# Reviewing a nanobody against an ArsR-family regulator

The target is a bacterial transcriptional regulator of the ArsR family, and the binder is a 124-residue nanobody.

Target sequence, possibly a single domain: MARAATTTDVFNAIAEPGRRQILDLLVNGELSVNELVEQLGLAQPQVSKRLHVLREVGLVLVRDDGRQRYYRLNGRALKPIHDWIRRYEQMWNERFDALDELLEELNHEED

Starting nanobody: QVQLQESGGGLVQAGGSLRLSCTTSGFTLSRYILSWFRQAPGEEREFVGAILGLFGSTDYADSVKGRFTISRDNAKNTFYLQMNSLKTEDTAVYYCAKMKPGKPFRRPENAEYWGQGTQVTVSS

Backbone model:
Amino acid sequence: MARAATTTDVFNAIAEPGRRQILDLLVNGELSVNELVEQLGLAQPQVSKRLHVLREVGLVLVRDDGRQRYYRLNGRALKPIHDWIRRYEQMWNERFDALDELLEELNHEED
Amino acid sequence: QVQLQESGGGLVQAGGSLRLSCTTSGFTLSRYILSWFRQAPGEEREFVGAILGLFGSTDYADSVKGRFTISRDNAKNTFYLQMNSLKTEDTAVYYCAKMKPGKPFRRPENAEYWGQGTQVTVSS
Repeated sequence: MARAATTTDVFNAIAEPGRRQILDLLVNGELSVNELVEQLGLAQPQVSKRLHVLREVGLVLVRDDGRQRYYRLNGRALKPIHDWIRRYEQMWNERFDALDELLEELNHEED
Repeated sequence: QVQLQESGGGLVQAGGSLRLSCTTSGFTLSRYILSWFRQAPGEEREFVGAILGLFGSTDYADSVKGRFTISRDNAKNTFYLQMNSLKTEDTAVYYCAKMKPGKPFRRPENAEYWGQGTQVTVSS
């Protein structure tokens, strides 16, 4: 049964370190399975298994040029992760601003 | 302009710990693969470890796995090499490097930019 990507599926897919390594390698462009194998120093079945999971949840896209398959990040599928982090980052930034103001006040009192 | 500068080297006894820093400028740290290499006298530069891309996945040479840890602070434009359980064979000049995209990051010939190096000496 083919499964459409969901927010939960995307987060589950990136929980495994080997899959994160593959995604990190794809940040600056597409790579073939052979290039991923070479860079990771893993056996090809280990790389292919991870690519299968990433492709199944839509995090990577495949392009076939007749001899090799090339994988690239699917930026659209990263949106749930981006939105979660961005919302969290905004809360941190607002909190730090308030803390910075308090610390400035305490420092002035010491002076 | 891309710059990398190592710091934190020194003399330490076997079994000890040392933390190296690589301060960078001129690029967004989390977009690139950043590697540590080392070079003992009379030898070629050897891969130590790397921190990869946005998620910050790490990879290490077998000789340092479990003893060395690479981390990154994007706000400070700095990445680190924490070296624990040091051995005399870890003695070398340590270099940080920004790696060429799309090239094997374990190979020193694929470094785009290098730091100046910092000496680590482990005494018995």

Numbering is sequential along each chain and follows no antibody convention. The site is mostly helical, taking in target I14, the stretch from R20 to V27, and E38 to L40, with N28 in an adjoining loop. The nanobody's CDR2 loop lies around target D24, CDR1 reaches N28, and CDR3 meets L25, N28, E38 and Q39.

Nothing here is measured in a lab: every structure and every effect is computed. Each variant is compared with its parent, the best design so far, and all edits are to the binder.

## CDR1 and CDR2

Given R31K, the variant is expected to bind about as well as the parent. Arginine and lysine both hydrogen-bond to target N28 through their backbone, which probably makes the exchange unimportant. The parent stays.

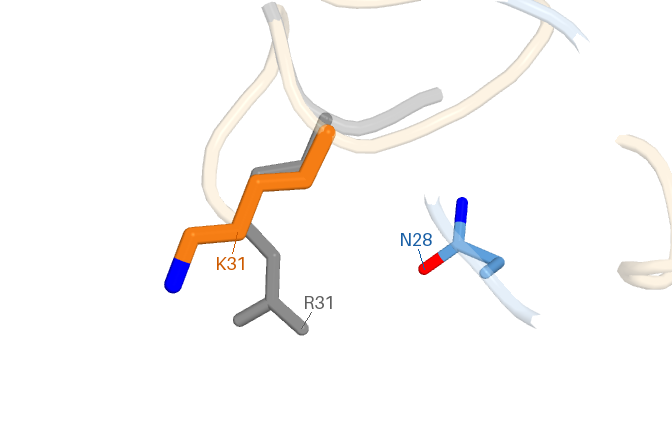
R31K beside target N28, with the old side chain gray, the new one orange and target residues blue. The close-ups each come from a single predicted structure, whose polar contacts are dashed; the text goes by what most predictions agree on, which may be fewer bonds.

The F55Q variant is predicted to be a weaker binder than the parent. Binder F55 rests against target I14, R20, L23 and D24, and its backbone bonds to D24. With glutamine, the nanobody cannot be placed reliably. A flexible polar amide is presumably a poor substitute for a ring lying on hydrocarbon surfaces.

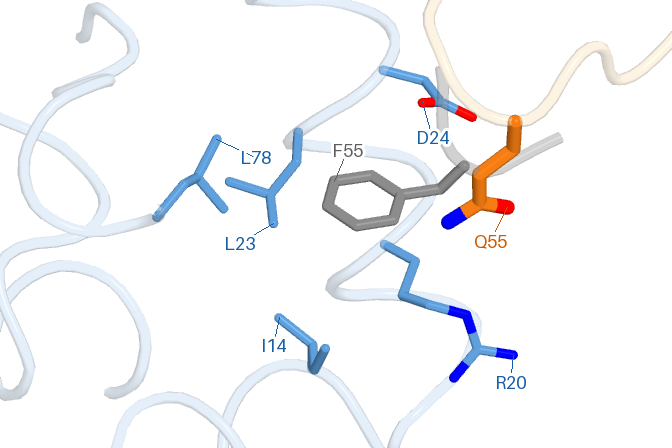
F55Q among target I14, R20, L23, D24 and L78.

For D59S, the computed effect on binding is about neutral. Binder D59 has no consistent contact with the target, and serine only grazes target Q21. Removing the negative charge seems to achieve little by itself, and the edit is dropped.

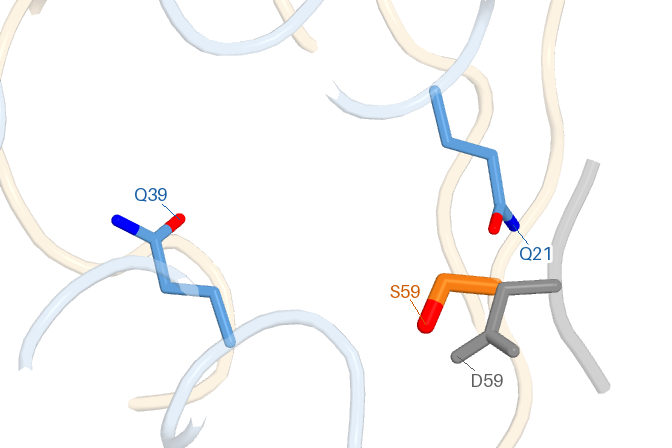
D59S with target Q21 and Q39.

D59F is predicted to enhance binding. Where aspartate has no steady partner, phenylalanine lies against target Q21 and L40. Binder R106 also gains a hydrogen bond to the backbone of target Q39. Since serine removes the same charge without benefit, the ring's reach and nonpolar surface are the likely cause. This variant becomes the parent.

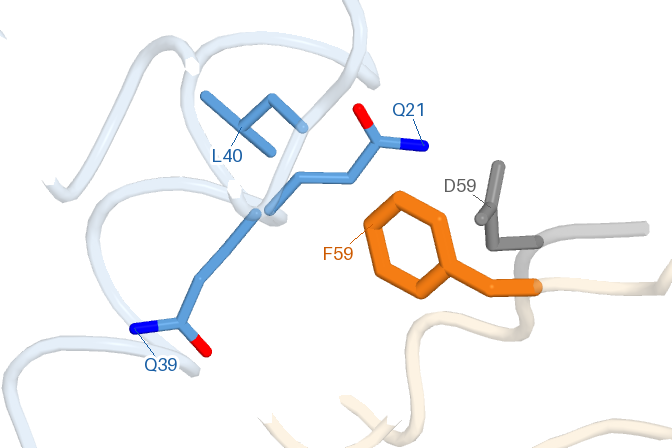
D59F with target Q21, Q39 and L40.

Adding R31K to this new parent should leave predicted binding much the same. Here arginine hydrogen-bonds to target N28 through both side chain and backbone, while lysine keeps only the backbone bond. The side-chain bond appears to be worth little, and the parent is unchanged.

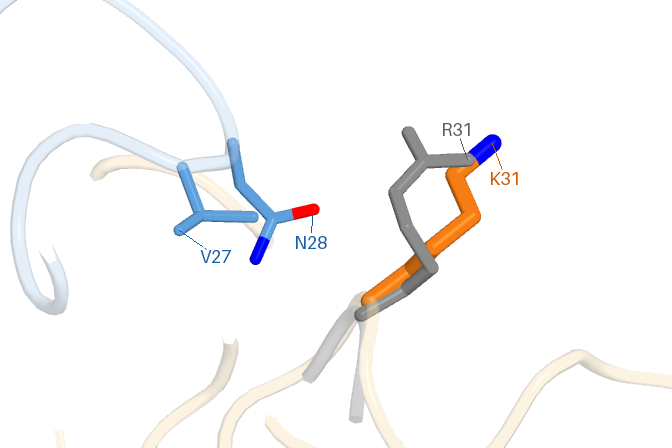
R31K near target V27 and N28.

Given R31K and G53T together, the variant is expected to surpass the parent. Binder K31 again keeps only the backbone bond to target N28. Binder G53 hardly reaches target D24 and V27, whereas threonine hydrogen-bonds to the side chain and backbone of D24 and sits against V27.

Because R31K alone is neutral on this parent, the gain probably comes from threonine, whose hydroxyl and methyl suit neighbouring polar and nonpolar partners. Both edits are carried forward.

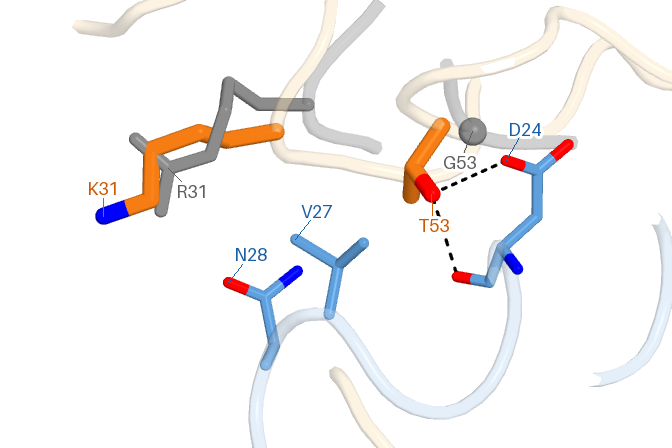
G53T and R31K with target D24, V27 and N28.

## CDR2 and CDR3

The F55L variant is modelled as a far weaker binder than the parent. No dependable arrangement emerges to replace the ring's contacts with target I14, R20, L23 and D24. Leucine is also hydrophobic, so the patch seems to need phenylalanine's size or flat shape too.

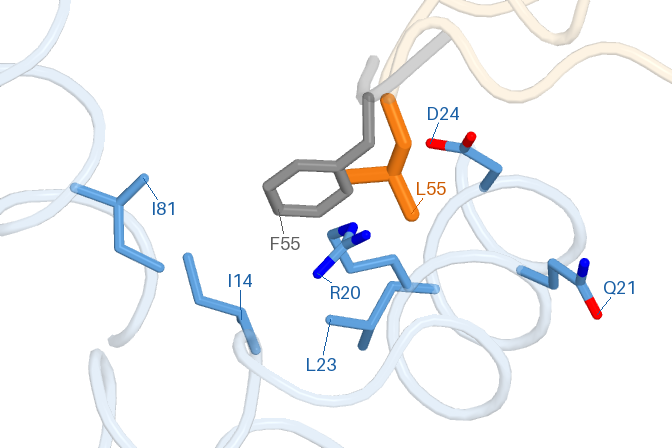
F55L laid onto the parent's pose, near target I14, R20, L23 and D24.

For G56K with P104S, the computed effect is unfavorable. Binder K56 preserves the backbone bond to target D24, while position 104 shifts its contact from target E38 to Q39. Losing glycine's freedom or proline's rigidity could unsettle a loop, but the two edits cannot be separated.

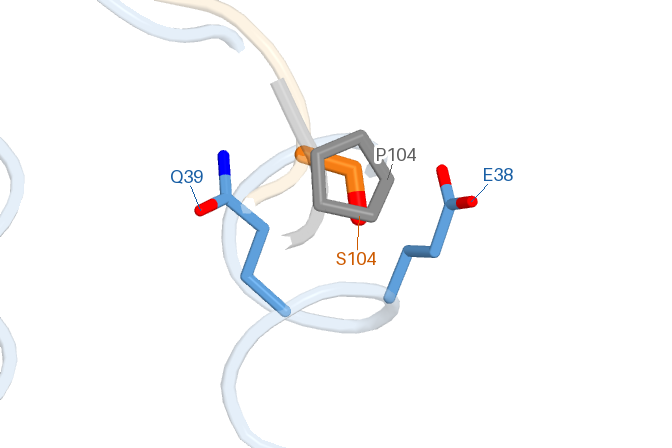
P104S beside target E38 and Q39.

T53Q with K103A is predicted to reduce binding sharply. Glutamine still touches target V27 but lacks threonine's bonds to D24. Binder L54 also loses its backbone bond to D24, gaining contact with V27. Alanine gives up only K103's faint contact with target Q39. Disruption around D24 is a plausible cause, though neither edit is tested alone.

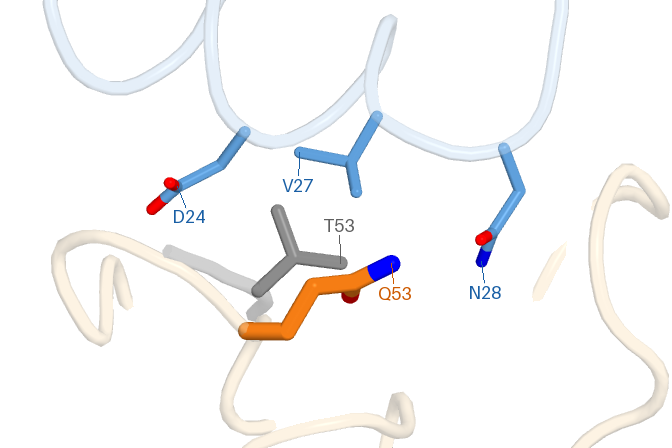
T53Q with target D24, V27 and N28.

Adding S57D is expected to make binding much weaker. Binder S57 lies against target Q21 and bonds to D24 through both hydroxyl and backbone. The variant has no trustworthy placement, but aspartate would bring a negative charge beside D24 while removing a hydrogen-bond donor.

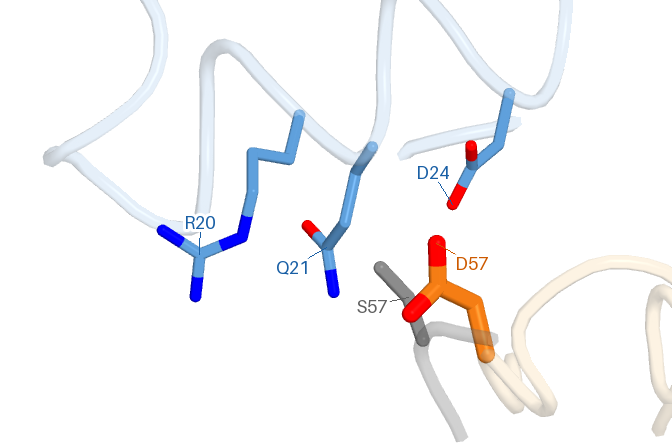
S57D with target R20, Q21 and D24.

Given P101L, the variant is expected to fall far short of the parent. Both proline and leucine rest on target N28, so the contacts do not explain the loss. Proline may be holding CDR3 in a useful shape.

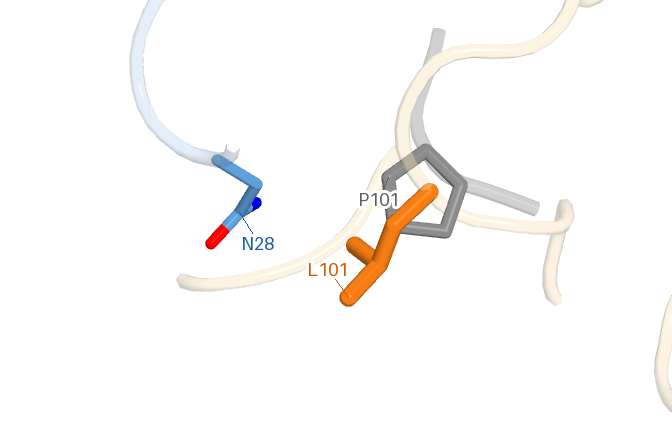
P101L beside target N28.

The variant carrying L52K and K103S is predicted to be much the weaker binder. In the parent, L52 lies against target D24 and L25, and K103 just brushes target Q39. The variant's position is too uncertain to read contacts from. Burying lysine near L25 could be costly despite the nearby acid, although K103S may contribute.

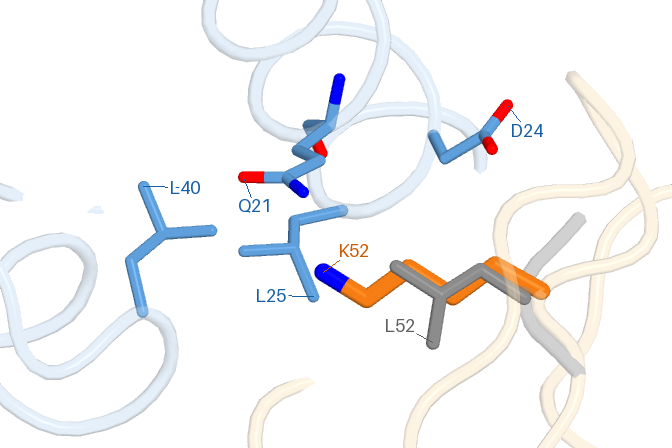
L52K laid onto the parent's pose, with target Q21, D24, L25 and L40.

For T53D with F55L, the computed effect is strongly unfavorable, and no reliable complex emerges. Aspartate would replace threonine's hydrogen bonds to target D24 with a like charge, while leucine removes the ring from target I14 and L23. F55L alone already brings a large predicted loss, so the share of T53D is unknown.

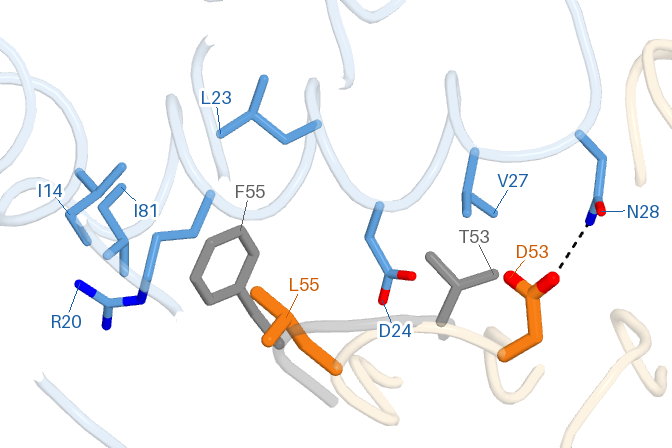
F55L and T53D with target I14, R20, L23, D24 and V27.

F55Y is predicted to reduce binding greatly. Tyrosine keeps the ring that meets target I14, R20, L23 and D24, yet the nanobody finds no convincing fit. The added hydroxyl may lack room or a polar partner. Together with glutamine and leucine, this suggests a patch selective for both shape and nonpolar character.

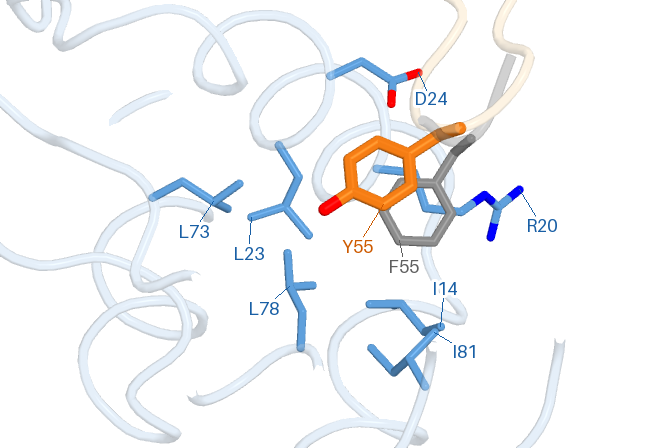
F55Y laid onto the parent's pose, among target I14, R20, L23, D24, L73, L78 and I81.

Adding K103H and P104K is expected to weaken binding. Binder K104 turns proline's contact with target E38 into a salt bridge, and H103 loses the light touch on Q39. Elsewhere, binder T53 loses its hold on target D24 and V27, although binder K31 and L54 now meet V27 and S57 presses against D24. The new contacts apparently do not repay what is lost, and neither edit can be singled out.

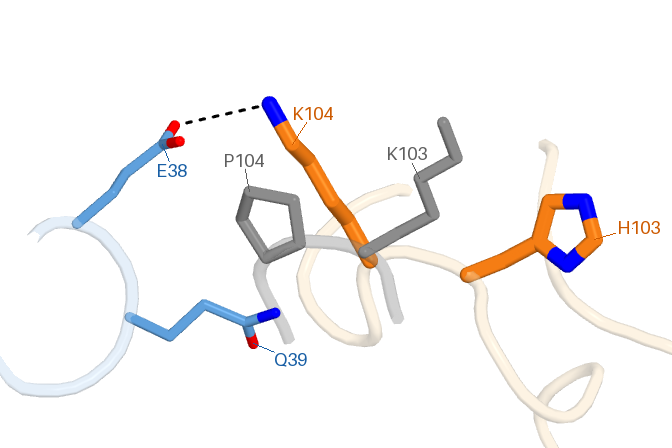
P104K and K103H with target E38 and Q39.

Given T53V and L54F, the variant is expected to fall well below the parent. Valine keeps contact with target V27 but has no hydroxyl for D24, and F54 only skims D24, without leucine's backbone bond. Binder S57 loses its backbone bond there too, and F55 leaves target I14 and L23. CDR3 gains contacts with target E35 and Q39, but these seem unable to offset the pair's disturbance of CDR2.

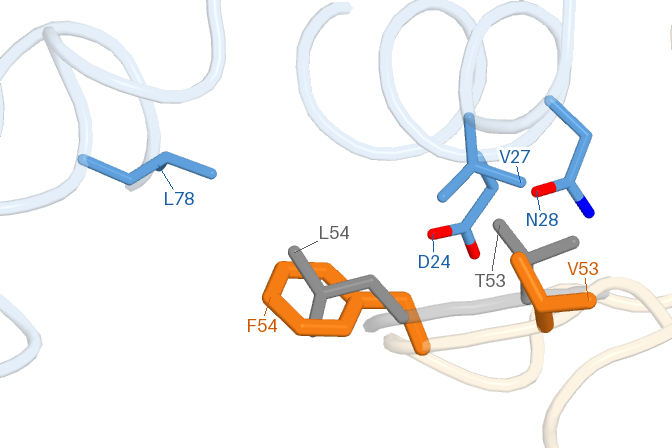
T53V and L54F with target D24, V27, N28 and L78.

The F105Q variant is modelled as a far weaker binder. Binder F105 covers target L25 and Q39, whereas the glutamine variant has no well-defined placement. The ring probably supplies nonpolar packing on L25 that an amide cannot.

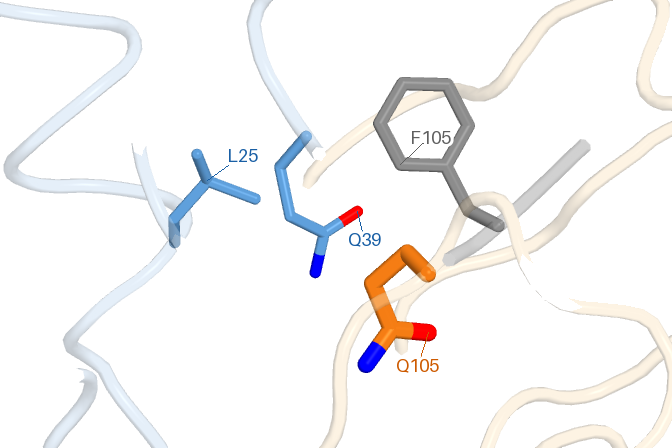
F105Q with target L25 and Q39.

For R107K, the computed effect is favorable. Binder R107 forms a salt bridge with target E38 in the starting design, but has no lasting target contact in this parent, and neither does lysine. The contacts leave the gain unexplained. This variant becomes the parent.

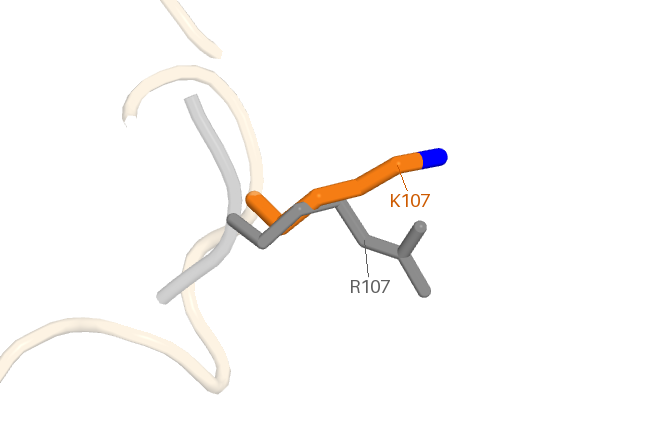
R107K, with no target residue close enough to be drawn.

T53K is predicted to reduce binding severely. Threonine bonds to target D24 and fits against D24 and V27, while the lysine variant cannot be positioned with confidence. Although its charge complements D24, lysine is probably too long for this spot. The parent stays.

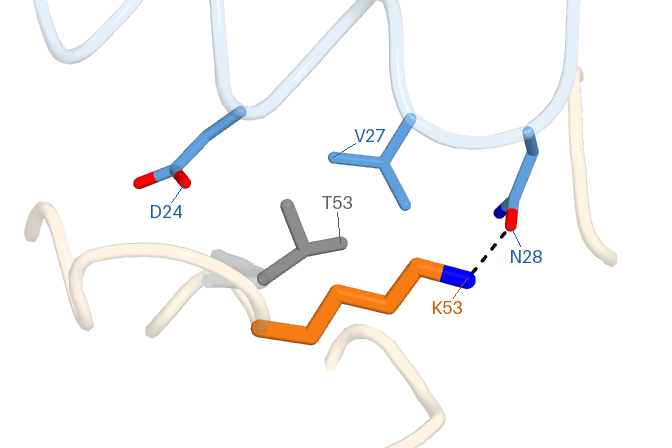
T53K with target D24, V27 and N28.

## The whole interface

The best design carries R31K, G53T, D59F and R107K. It is predicted to bind far better than the starting nanobody, with moderate confidence in the modelled interface.

Final nanobody: QVQLQESGGGLVQAGGSLRLSCTTSGFTLSKYILSWFRQAPGEEREFVGAILTLFGSTFYADSVKGRFTISRDNAKNTFYLQMNSLKTEDTAVYYCAKMKPGKPFRKPENAEYWGQGTQVTVSS

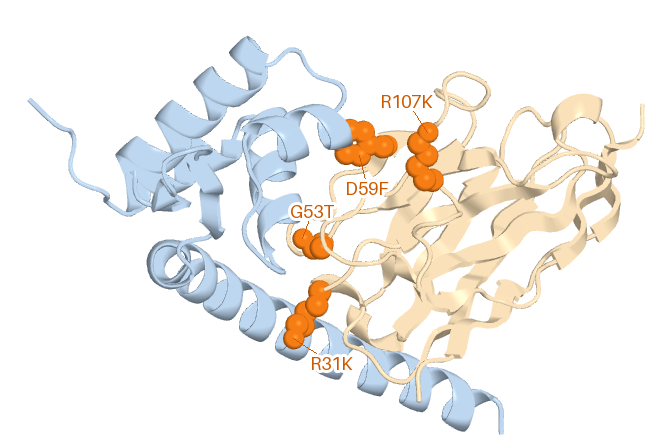
The final complex, with the target pale blue, the binder pale orange and side chains that differ from the start as orange spheres.

The predictions favor a CDR2 that surrounds target D24 with hydrogen bonds, from the backbone of binder residues 54 to 57 and from small hydroxyl side chains, threonine at 53 and serine at 57. Around this polar centre they favor phenylalanine: at binder 55 against target I14, R20 and L23, at 59 against Q21, and at 105 against L25 and Q39.

Binder P101 is worth keeping, as are L52, L54, G56 and P104, though the evidence for those four comes only from paired edits. Position 31 accepts arginine or lysine, and lysine is preferred at 107 for no visible reason.

The predictions argue against an acid at binder 57, a long or hydroxyl-free side chain at 53, and even close substitutes for F55. They also discourage gaining CDR3 contacts at the expense of the hydrogen bonds to target D24.